# Fitting a minibinder to guanylate kinase, swap by swap

The surface this binder covered on bacterial guanylate kinase was mostly helical, with a short strand and a loop beside it. Aromatic and other greasy side chains offered places to settle against, while several acidic residues lay among and around them. The binder, a 78-residue miniprotein, met this surface with two helices.

Target sequence: MKGQLFVICGPSGAGKTSIIKEVLKRLDNVVFSVSCTTRPKRPHEEDGKDYFFITEEEFLKRVERGEFLEWARVHGHLYGTLRSFVESHINEGKDVVLDIDVQGALSVKKKYSNTVFIYVAPPSYADLRERILKRGTEKEADVLVRLENAKWELMFMDEFDYIVVNENLEDAVEMVVSIVRSERAKVTRNQDKIERFKMEVKGWKKL

Starting binder sequence: HPLSLDELLEKENRIFWMEKVIEKFFEYLELIKKEKGEVSKKDFQEFYDQVVGFFKRQFGPKAVPEFKALIDKRVAEQ

Computed backbone of the complex, before any changes:
């Protein structure tokens, strides 16, 4: 039984990282796909854990070799998902979680039909707006730009299979866990079980 | 000199994303039309400028002329 790809998106501040950490603790047979980036590593980040930090030259060579499932340039830096990691784990029967932006998610949706898309949303636009305003010392024009970005990003929510509203972290984690477990029960993921039942029924005439 | 493979692939990704953003722009205009009955010239220009700003912040200023050309063509087709 092959695993499945799960793409998780959401705006900055929606709690996506915390949700993913908890989901990975509660589910067996799930792995997180560490992305490649050309963004410089920050002091608290660890290469191979937070990202694979590589040069733009190496990244573009990997693009030419077809090594990325998806990739995008975001604010001048490249981000990409390694095809070999995703495909090898799915073929082993593991589910793979991607934490990528909407741009990357739509690229995956175009290329891979057997993927589950989950959007983690804040409780409301007002809550998101309040979080942006709480950063406090920014010019009004910069705040308005961030709010415009959030508006247009939210227009993409209907491209996803599931919406998970993060009002309470525990409830949001349980919803994502439930989605993953429910997707594992789909007929398309259980063909071997179904075939075994059909073979048993074929033998019942002897009873 | 022709574009390298990575330049061609980056261009294809950008064009795909441009078309998705434009689709959402027209979806947004339809929501406004449903609520207000029409989209005023002032409202259209405001939302046009917002979506162009959104694209610019995602992809940088160099791709903006290409995006505007595509969105303006789609607007003319309406």
């Amino acid at each position: 039984m092959k695993g499945q790809l799960f793409v998780i998106c959401g705006p900055s501040g929606a709690g996506k990282t915390s949700i993913i950490k908890e989901v990975l603790k509660r589910l067996d047979n799930v792995v997180f796909s560490v992305s490649c980036t050309t963004r410089p590593k920050r002091p608290h980040e660890e290469d191979g854990k937070d990202y694979f930090f590589i040069t733009e030259e190496e990244f573009l060579k990997r693009v030419e070799r077809g090594e990325f499932l998806e990739w995008a340039r975001v604010h001048g830096h490249l981000y990409g998902t390694l095809r070999s990691f995703v495909e090898s784990h799915i073929n082993e029967g593991k589910d793979v979680v991607l934490d990528i932006d909407v741009q990357g998610a739509l690229s995956v949706k175009k290329k891979y039909s057997n993927t589950v898309f989950i959007y983690v949303a804040p409780p409301s636009y007002a809550d998101l707006r309040e979080r942006i305003l709480k950063r406090g010392t920014e010019k009004e024009a910069d705040v308005l730009v961030r709010l415009e970005n959030a508006k247009w990003e939210l227009m993409f929510m209907d491209e996803f299979d599931y919406i998970v509203v993060n009002e309470n972290l525990e409830d949001a984690v349980e919803m994502v866990v439930s989605i993953v477990r429910s997707e594992r029960a789909k007929v398309t993921r259980n063909q071997d079980k179904i075939e075994r039942f059909k073979m048993e029924v074929k033998g019942w005439k002897k009873l | 000199h022709p574009l390298s493979l990575d330049e061609l692939l980056e261009k294809e990704n950008r064009i795909f994303w441009m078309e998705k953003v434009i689709e959402k722009f027209f979806e947004y205009l339809e929501l406004i039309k449903k609520e207000k009955g029409e989209v005023s010239k002032k409202d259209f220009q405001e939302f046009y400028d917002q979506v162009v700003g959104f694209f610019k912040r995602q992809f940088g200023p160099k791709a903006v002329p290409e995006f505007k050309a595509l969105i303006d063509k789609r607007v003319a087709e309406q």

The binder's first helix ran from the target's L60 and E64, past W71 and L106, to M155 and E159. Its second helix lay against the target's E148, N149 and W152.

Every structure and outcome here came from computer prediction, with nothing measured in a lab. Each round made one swap in the reference, meaning the best design so far, and a variant took over that role only if it ranked higher.

## Round 1: E to V at position 10

In the binder's first helix, E10 rested against the target's W71 and formed a salt bridge with R73. In predicted binding, valine versus the reference was a tie. V10 kept the W71 contact and gave up the salt bridge, suggesting that the charge pair contributed little.

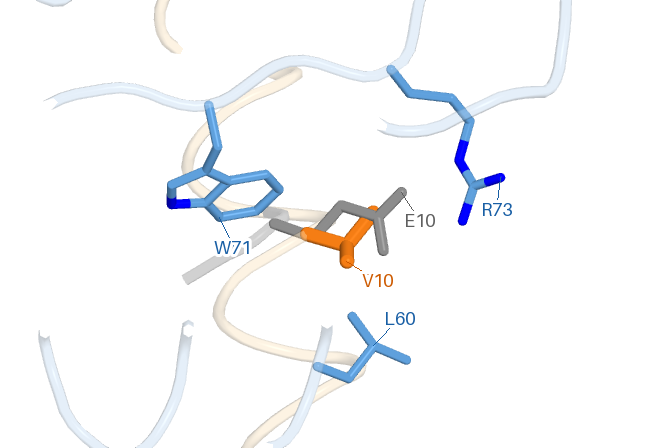
E to V at position 10, with the old side chain in gray, the new one in orange and the target's L60, W71 and R73 in blue. Throughout, dashed lines are the polar contacts of just the one model drawn; the text follows the consensus of the predictions, so the two can differ.

## Round 2: K to F at position 24

Farther along that helix, K24 lay against the target's M155, F156 and E159, pairing its charge with D158 and E159. Carrying phenylalanine, the binder was predicted to bind far worse than the reference. The variant could not be placed on the target reliably, so its contacts were unknown. A neutral ring was probably a poor substitute for a positive charge beside this acidic patch, and K24 stayed.

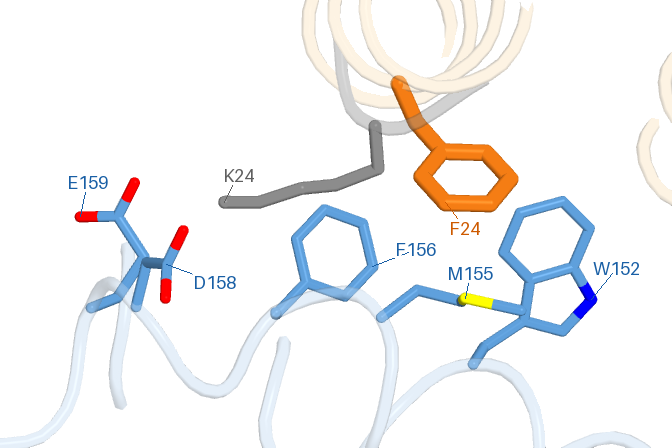
K to F at position 24, with the target's W152, M155, F156, D158 and E159.

## Round 3: N to P at position 13

The binder's N13, also in the first helix, touched the target's W71. Proline had no real effect on predicted binding. P13 only grazed the target's K110, and binder E10 lost touch with W71, while binder L5 reached the target's L78 and binder L8 met L60 and V63. Proline tends to distort a helix, and these new greasy contacts may have offset that cost.

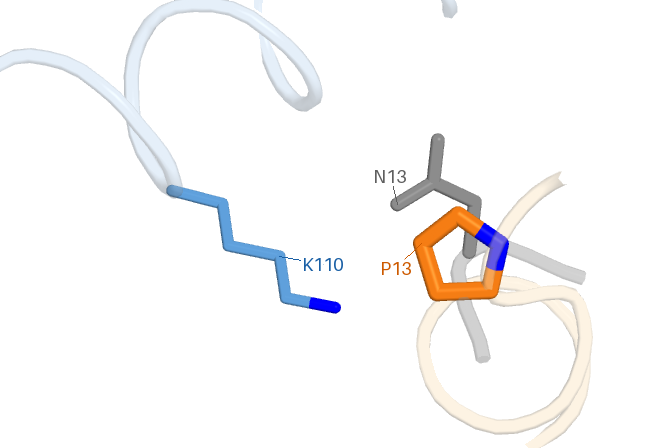
N to P at position 13 near the target's K110, with the old binder overlaid on the new pose.

## Round 4: E to W at position 10

This swap put a large ring in place of the glutamate that met the target's W71 and R73. Afterward, the binder was expected to hold on about as tightly as the reference. W10 found no lasting partner. Elsewhere, gains such as a salt bridge from binder D6 to target R73 may have balanced the contacts lost by binder W17 and K20.

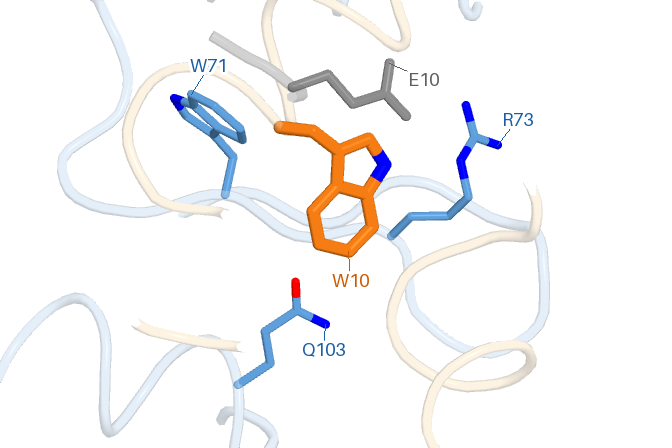
E to W at position 10, with the target's W71, R73 and Q103.

## Round 5: E to K at position 10

Lysine reversed the charge of the same glutamate, which had touched the target's W71 and paired with R73. Against the reference, computed binding came out even. K10 made no consistent contact with the target. Its flexible side chain could presumably steer clear of the positive R73 at little cost.

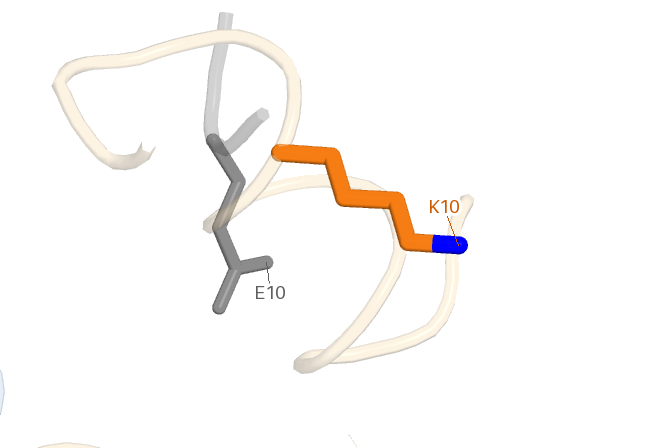
E to K at position 10, with the old binder overlaid on the new pose and no target residue near enough to draw.

## Round 6: K to M at position 20

K20, in the binder's first helix, leaned on the target's L106 and formed a salt bridge with E159. With methionine, the binder was predicted to bind much like the reference. M20 touched the target's L106, F156 and E159, so extra nonpolar contact may have made up for the missing charge.

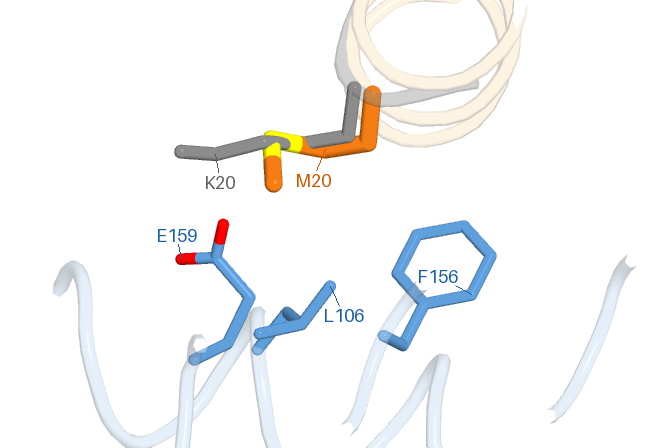
K to M at position 20, with the target's L106, F156 and E159.

## Round 7: Q to Y at position 50

In the binder's second helix, Q50 sat against the target's E148 and W152 and hydrogen-bonded to K151. Tyrosine was unfavorable for predicted binding, and the swap was dropped. Y50 still touched E148 and W152 and bonded to the E148 backbone, but the K151 bond was gone. Binder Y28 also lost its hold on the target's K151 and W152, a disturbance that may have outweighed new contacts from binder V21 and F47.

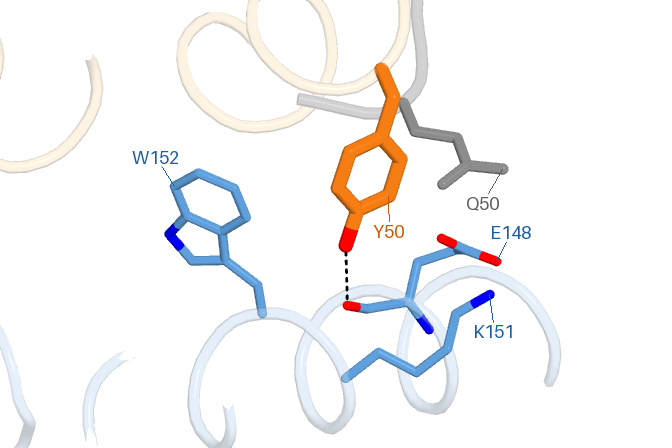
Q to Y at position 50, with the target's E148, K151 and W152.

## Round 8: R to V at position 57

The binder's R57 reached from the second helix to the target's V145 and N149. It hydrogen-bonded to N149, formed a salt bridge with E148 and made a backbone hydrogen bond to H75. After the swap, the binder was expected to hold on more loosely than the reference.

V57 touched only the target's E148, and binder Y28 again parted from K151 and W152. Short, nonpolar valine probably lacked the reach and hydrogen bonding that suited this spot, and R57 stayed.

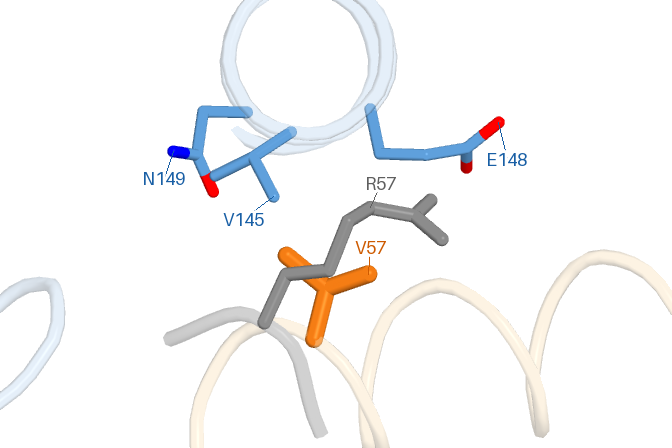
R to V at position 57, with the target's V145, E148 and N149.

## Round 9: D to P at position 6

Near the start of the binder's first helix, D6 touched the target's L60 and sat close to the similarly negative E64. Compared with the reference, the variant had the advantage in predicted binding. P6 nestled against the target's L60, V63 and E64. It likely helped by replacing charge repulsion with nonpolar contact, in a first turn where helices tolerate proline well. This variant became the reference.

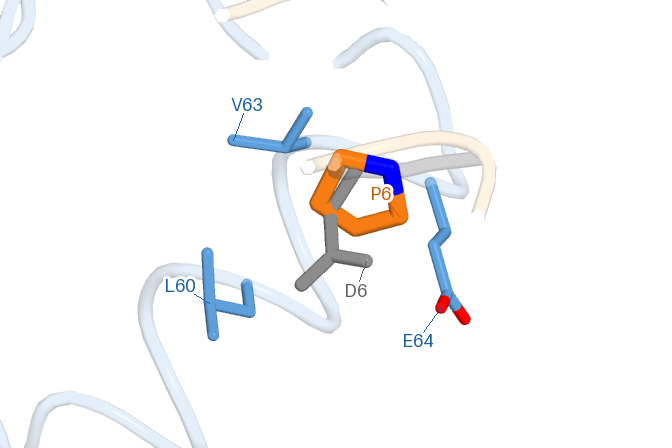
D to P at position 6, with the target's L60, V63 and E64.

## Round 10: Q to W at position 50

With P6 in place, tryptophan replaced the glutamine that met the target's E148, K151 and W152. Carrying it, the binder was modelled as binding about as well as the reference. W50 touched E148, N149 and W152 without the K151 bond. The target's W152 gained binder V21 and F47 as neighbors but lost V51, and such trades may have evened out. Since this larger ring was tolerated, bulk alone seemed unlikely to explain the tyrosine result.

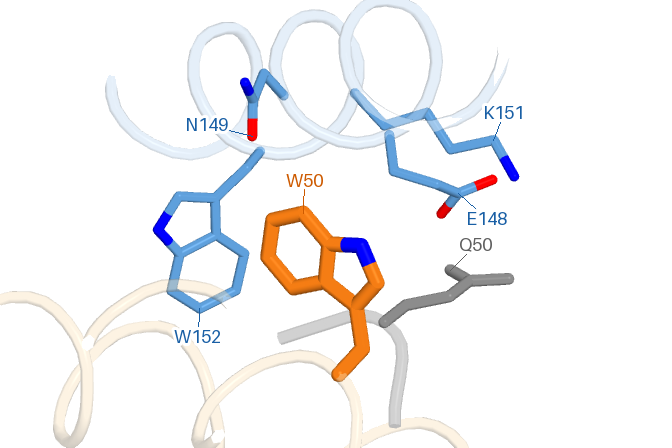
Q to W at position 50, with the target's E148, N149, K151 and W152.

## Round 11: E to D at position 10

Aspartate shortened the acidic side chain that lay against the target's W71 and paired with R73. The predicted effect on binding was neutral. D10 kept those interactions, and binder K24 added a hydrogen bond to the backbone of target M155. Position 10 again appeared indifferent to its side chain.

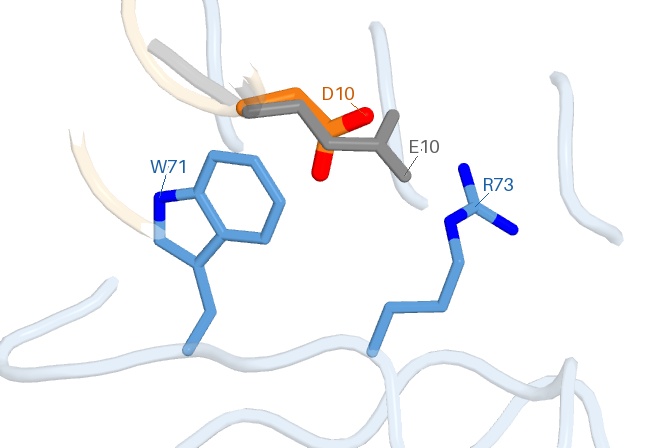
E to D at position 10, with the target's W71 and R73.

## Round 12: F to R at position 47

F47, in the binder's second helix, only brushed the target's K151 and W152. After the swap, the binder's computed grip was about as tight as the reference's. R47 just skimmed W152, and contacts shifted a little around binder K24 and E27. The position was probably too peripheral for the new charge to matter.

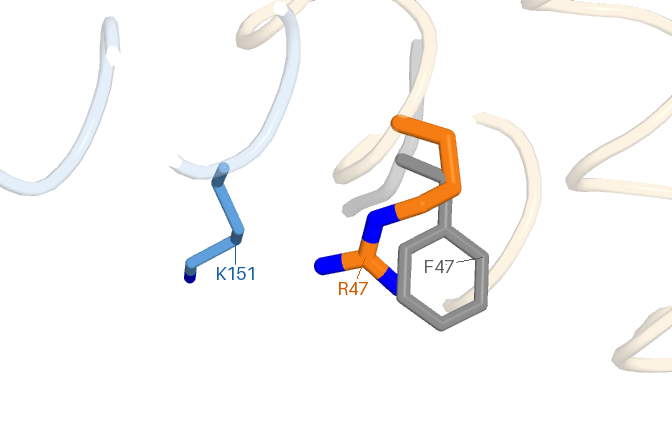
F to R at position 47, with the target's K151.

## Round 13: Q to S at position 50

Serine trimmed back the glutamine that touched the target's E148 and W152 and bonded to K151. Set against the reference, this variant came out ahead in predicted binding. S50 hydrogen-bonded to E148 and W152 while staying against the W152 ring, and binder K24 bonded to the backbone of target M155.

A small, well-placed hydroxyl apparently counted for more than what was lost: binder R57's salt bridge to E148 and binder F59's close contact with Q103. S50 joined P6 in the reference.

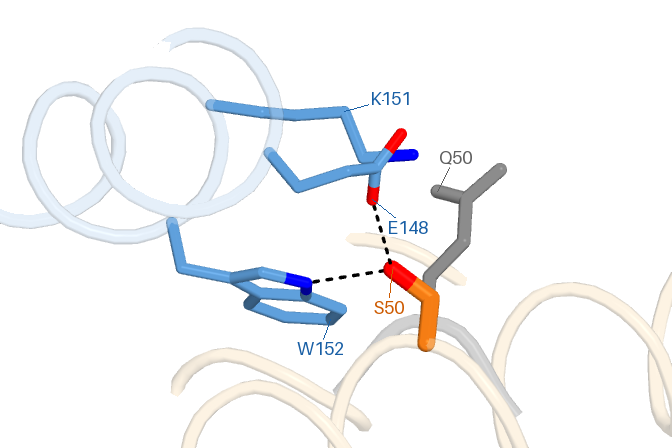
Q to S at position 50, with the target's E148, K151 and W152.

## Round 14: F to Q at position 59

By now F59, in the binder's second helix, made only glancing contact with the target's R73 and Q103. With glutamine there, the binder was predicted to bind better than the reference. Q59 hydrogen-bonded to Q103 and to the R73 backbone. Its amide likely satisfied polar groups that a phenyl ring could not, and the swap was carried forward.

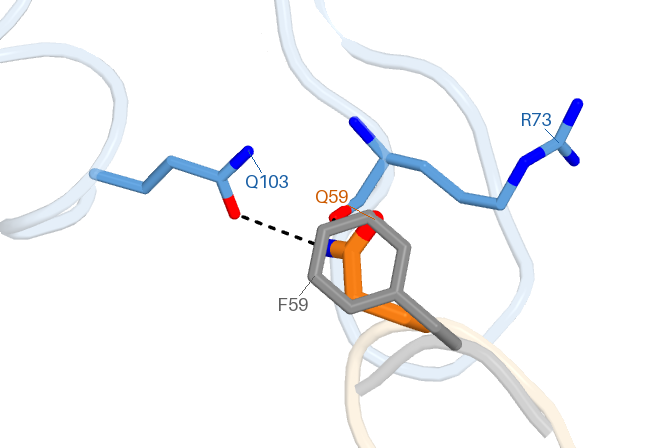
F to Q at position 59, with the target's R73 and Q103.

## Round 15: N to I at position 13

In the updated reference, binder N13 hydrogen-bonded to the backbone of the target's W71. After the swap, the binder was expected to hold on about as firmly as before. I13 rested against W71 instead, while binder Q58 gained a bond to target Q103 and binder K24 lay less closely against E159. The exchanges seemed to cancel, and N13 stayed.

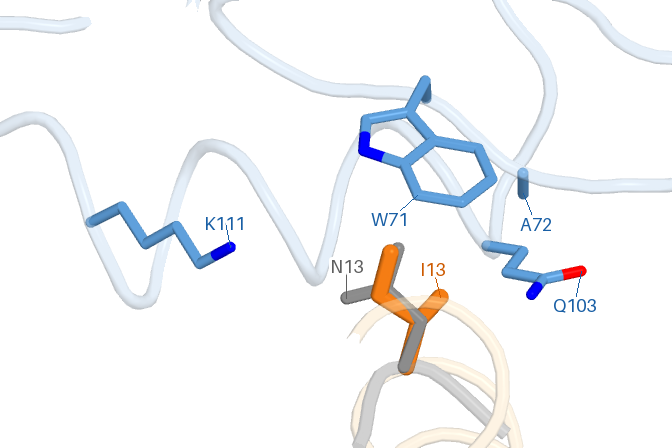
N to I at position 13, with the target's W71, A72, Q103 and K111.

## The best design

The top-ranked design combined D to P at position 6, Q to S at position 50 and F to Q at position 59. Its predicted binding was far better than the starting design's, and its interface was modelled with confidence.

Final binder sequence: HPLSLPELLEKENRIFWMEKVIEKFFEYLELIKKEKGEVSKKDFQEFYDSVVGFFKRQQGPKAVPEFKALIDKRVAEQ

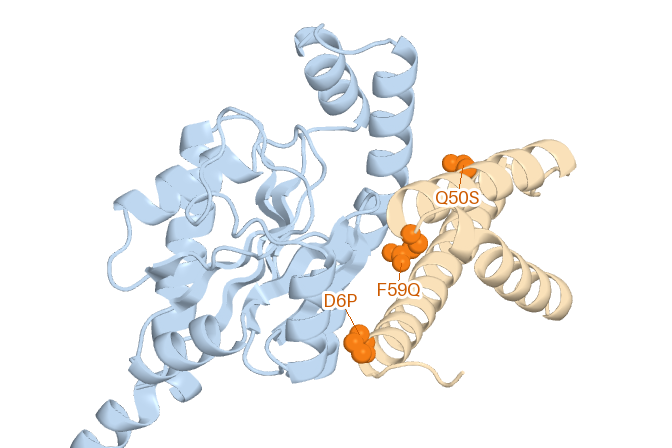
The whole final complex, with the target in pale blue, the binder in pale orange and the side chains changed from the start as orange spheres.

## What this target wants

In the final model, a nonpolar core carried much of the interface. Binder F16 and W17 covered the area around the target's L106, while binder F25, Y28, V51 and F54 surrounded W152. None of these was swapped, so their importance was inferred from contacts alone.

Around that core, the predictions favored lysine at binder position 24, facing the target's D158 and E159, and arginine at 57, reaching N149. They also favored proline over an acid at 6, a small hydroxyl at 50 and a hydrogen-bonding amide at 59. Positions 10, 13, 20 and 47 tolerated the swaps tried without benefit.

The predictions argued against phenylalanine at 24, tyrosine at 50 and valine at 57. At those sites, they favored polar side chains with the right reach to meet their partners on the target.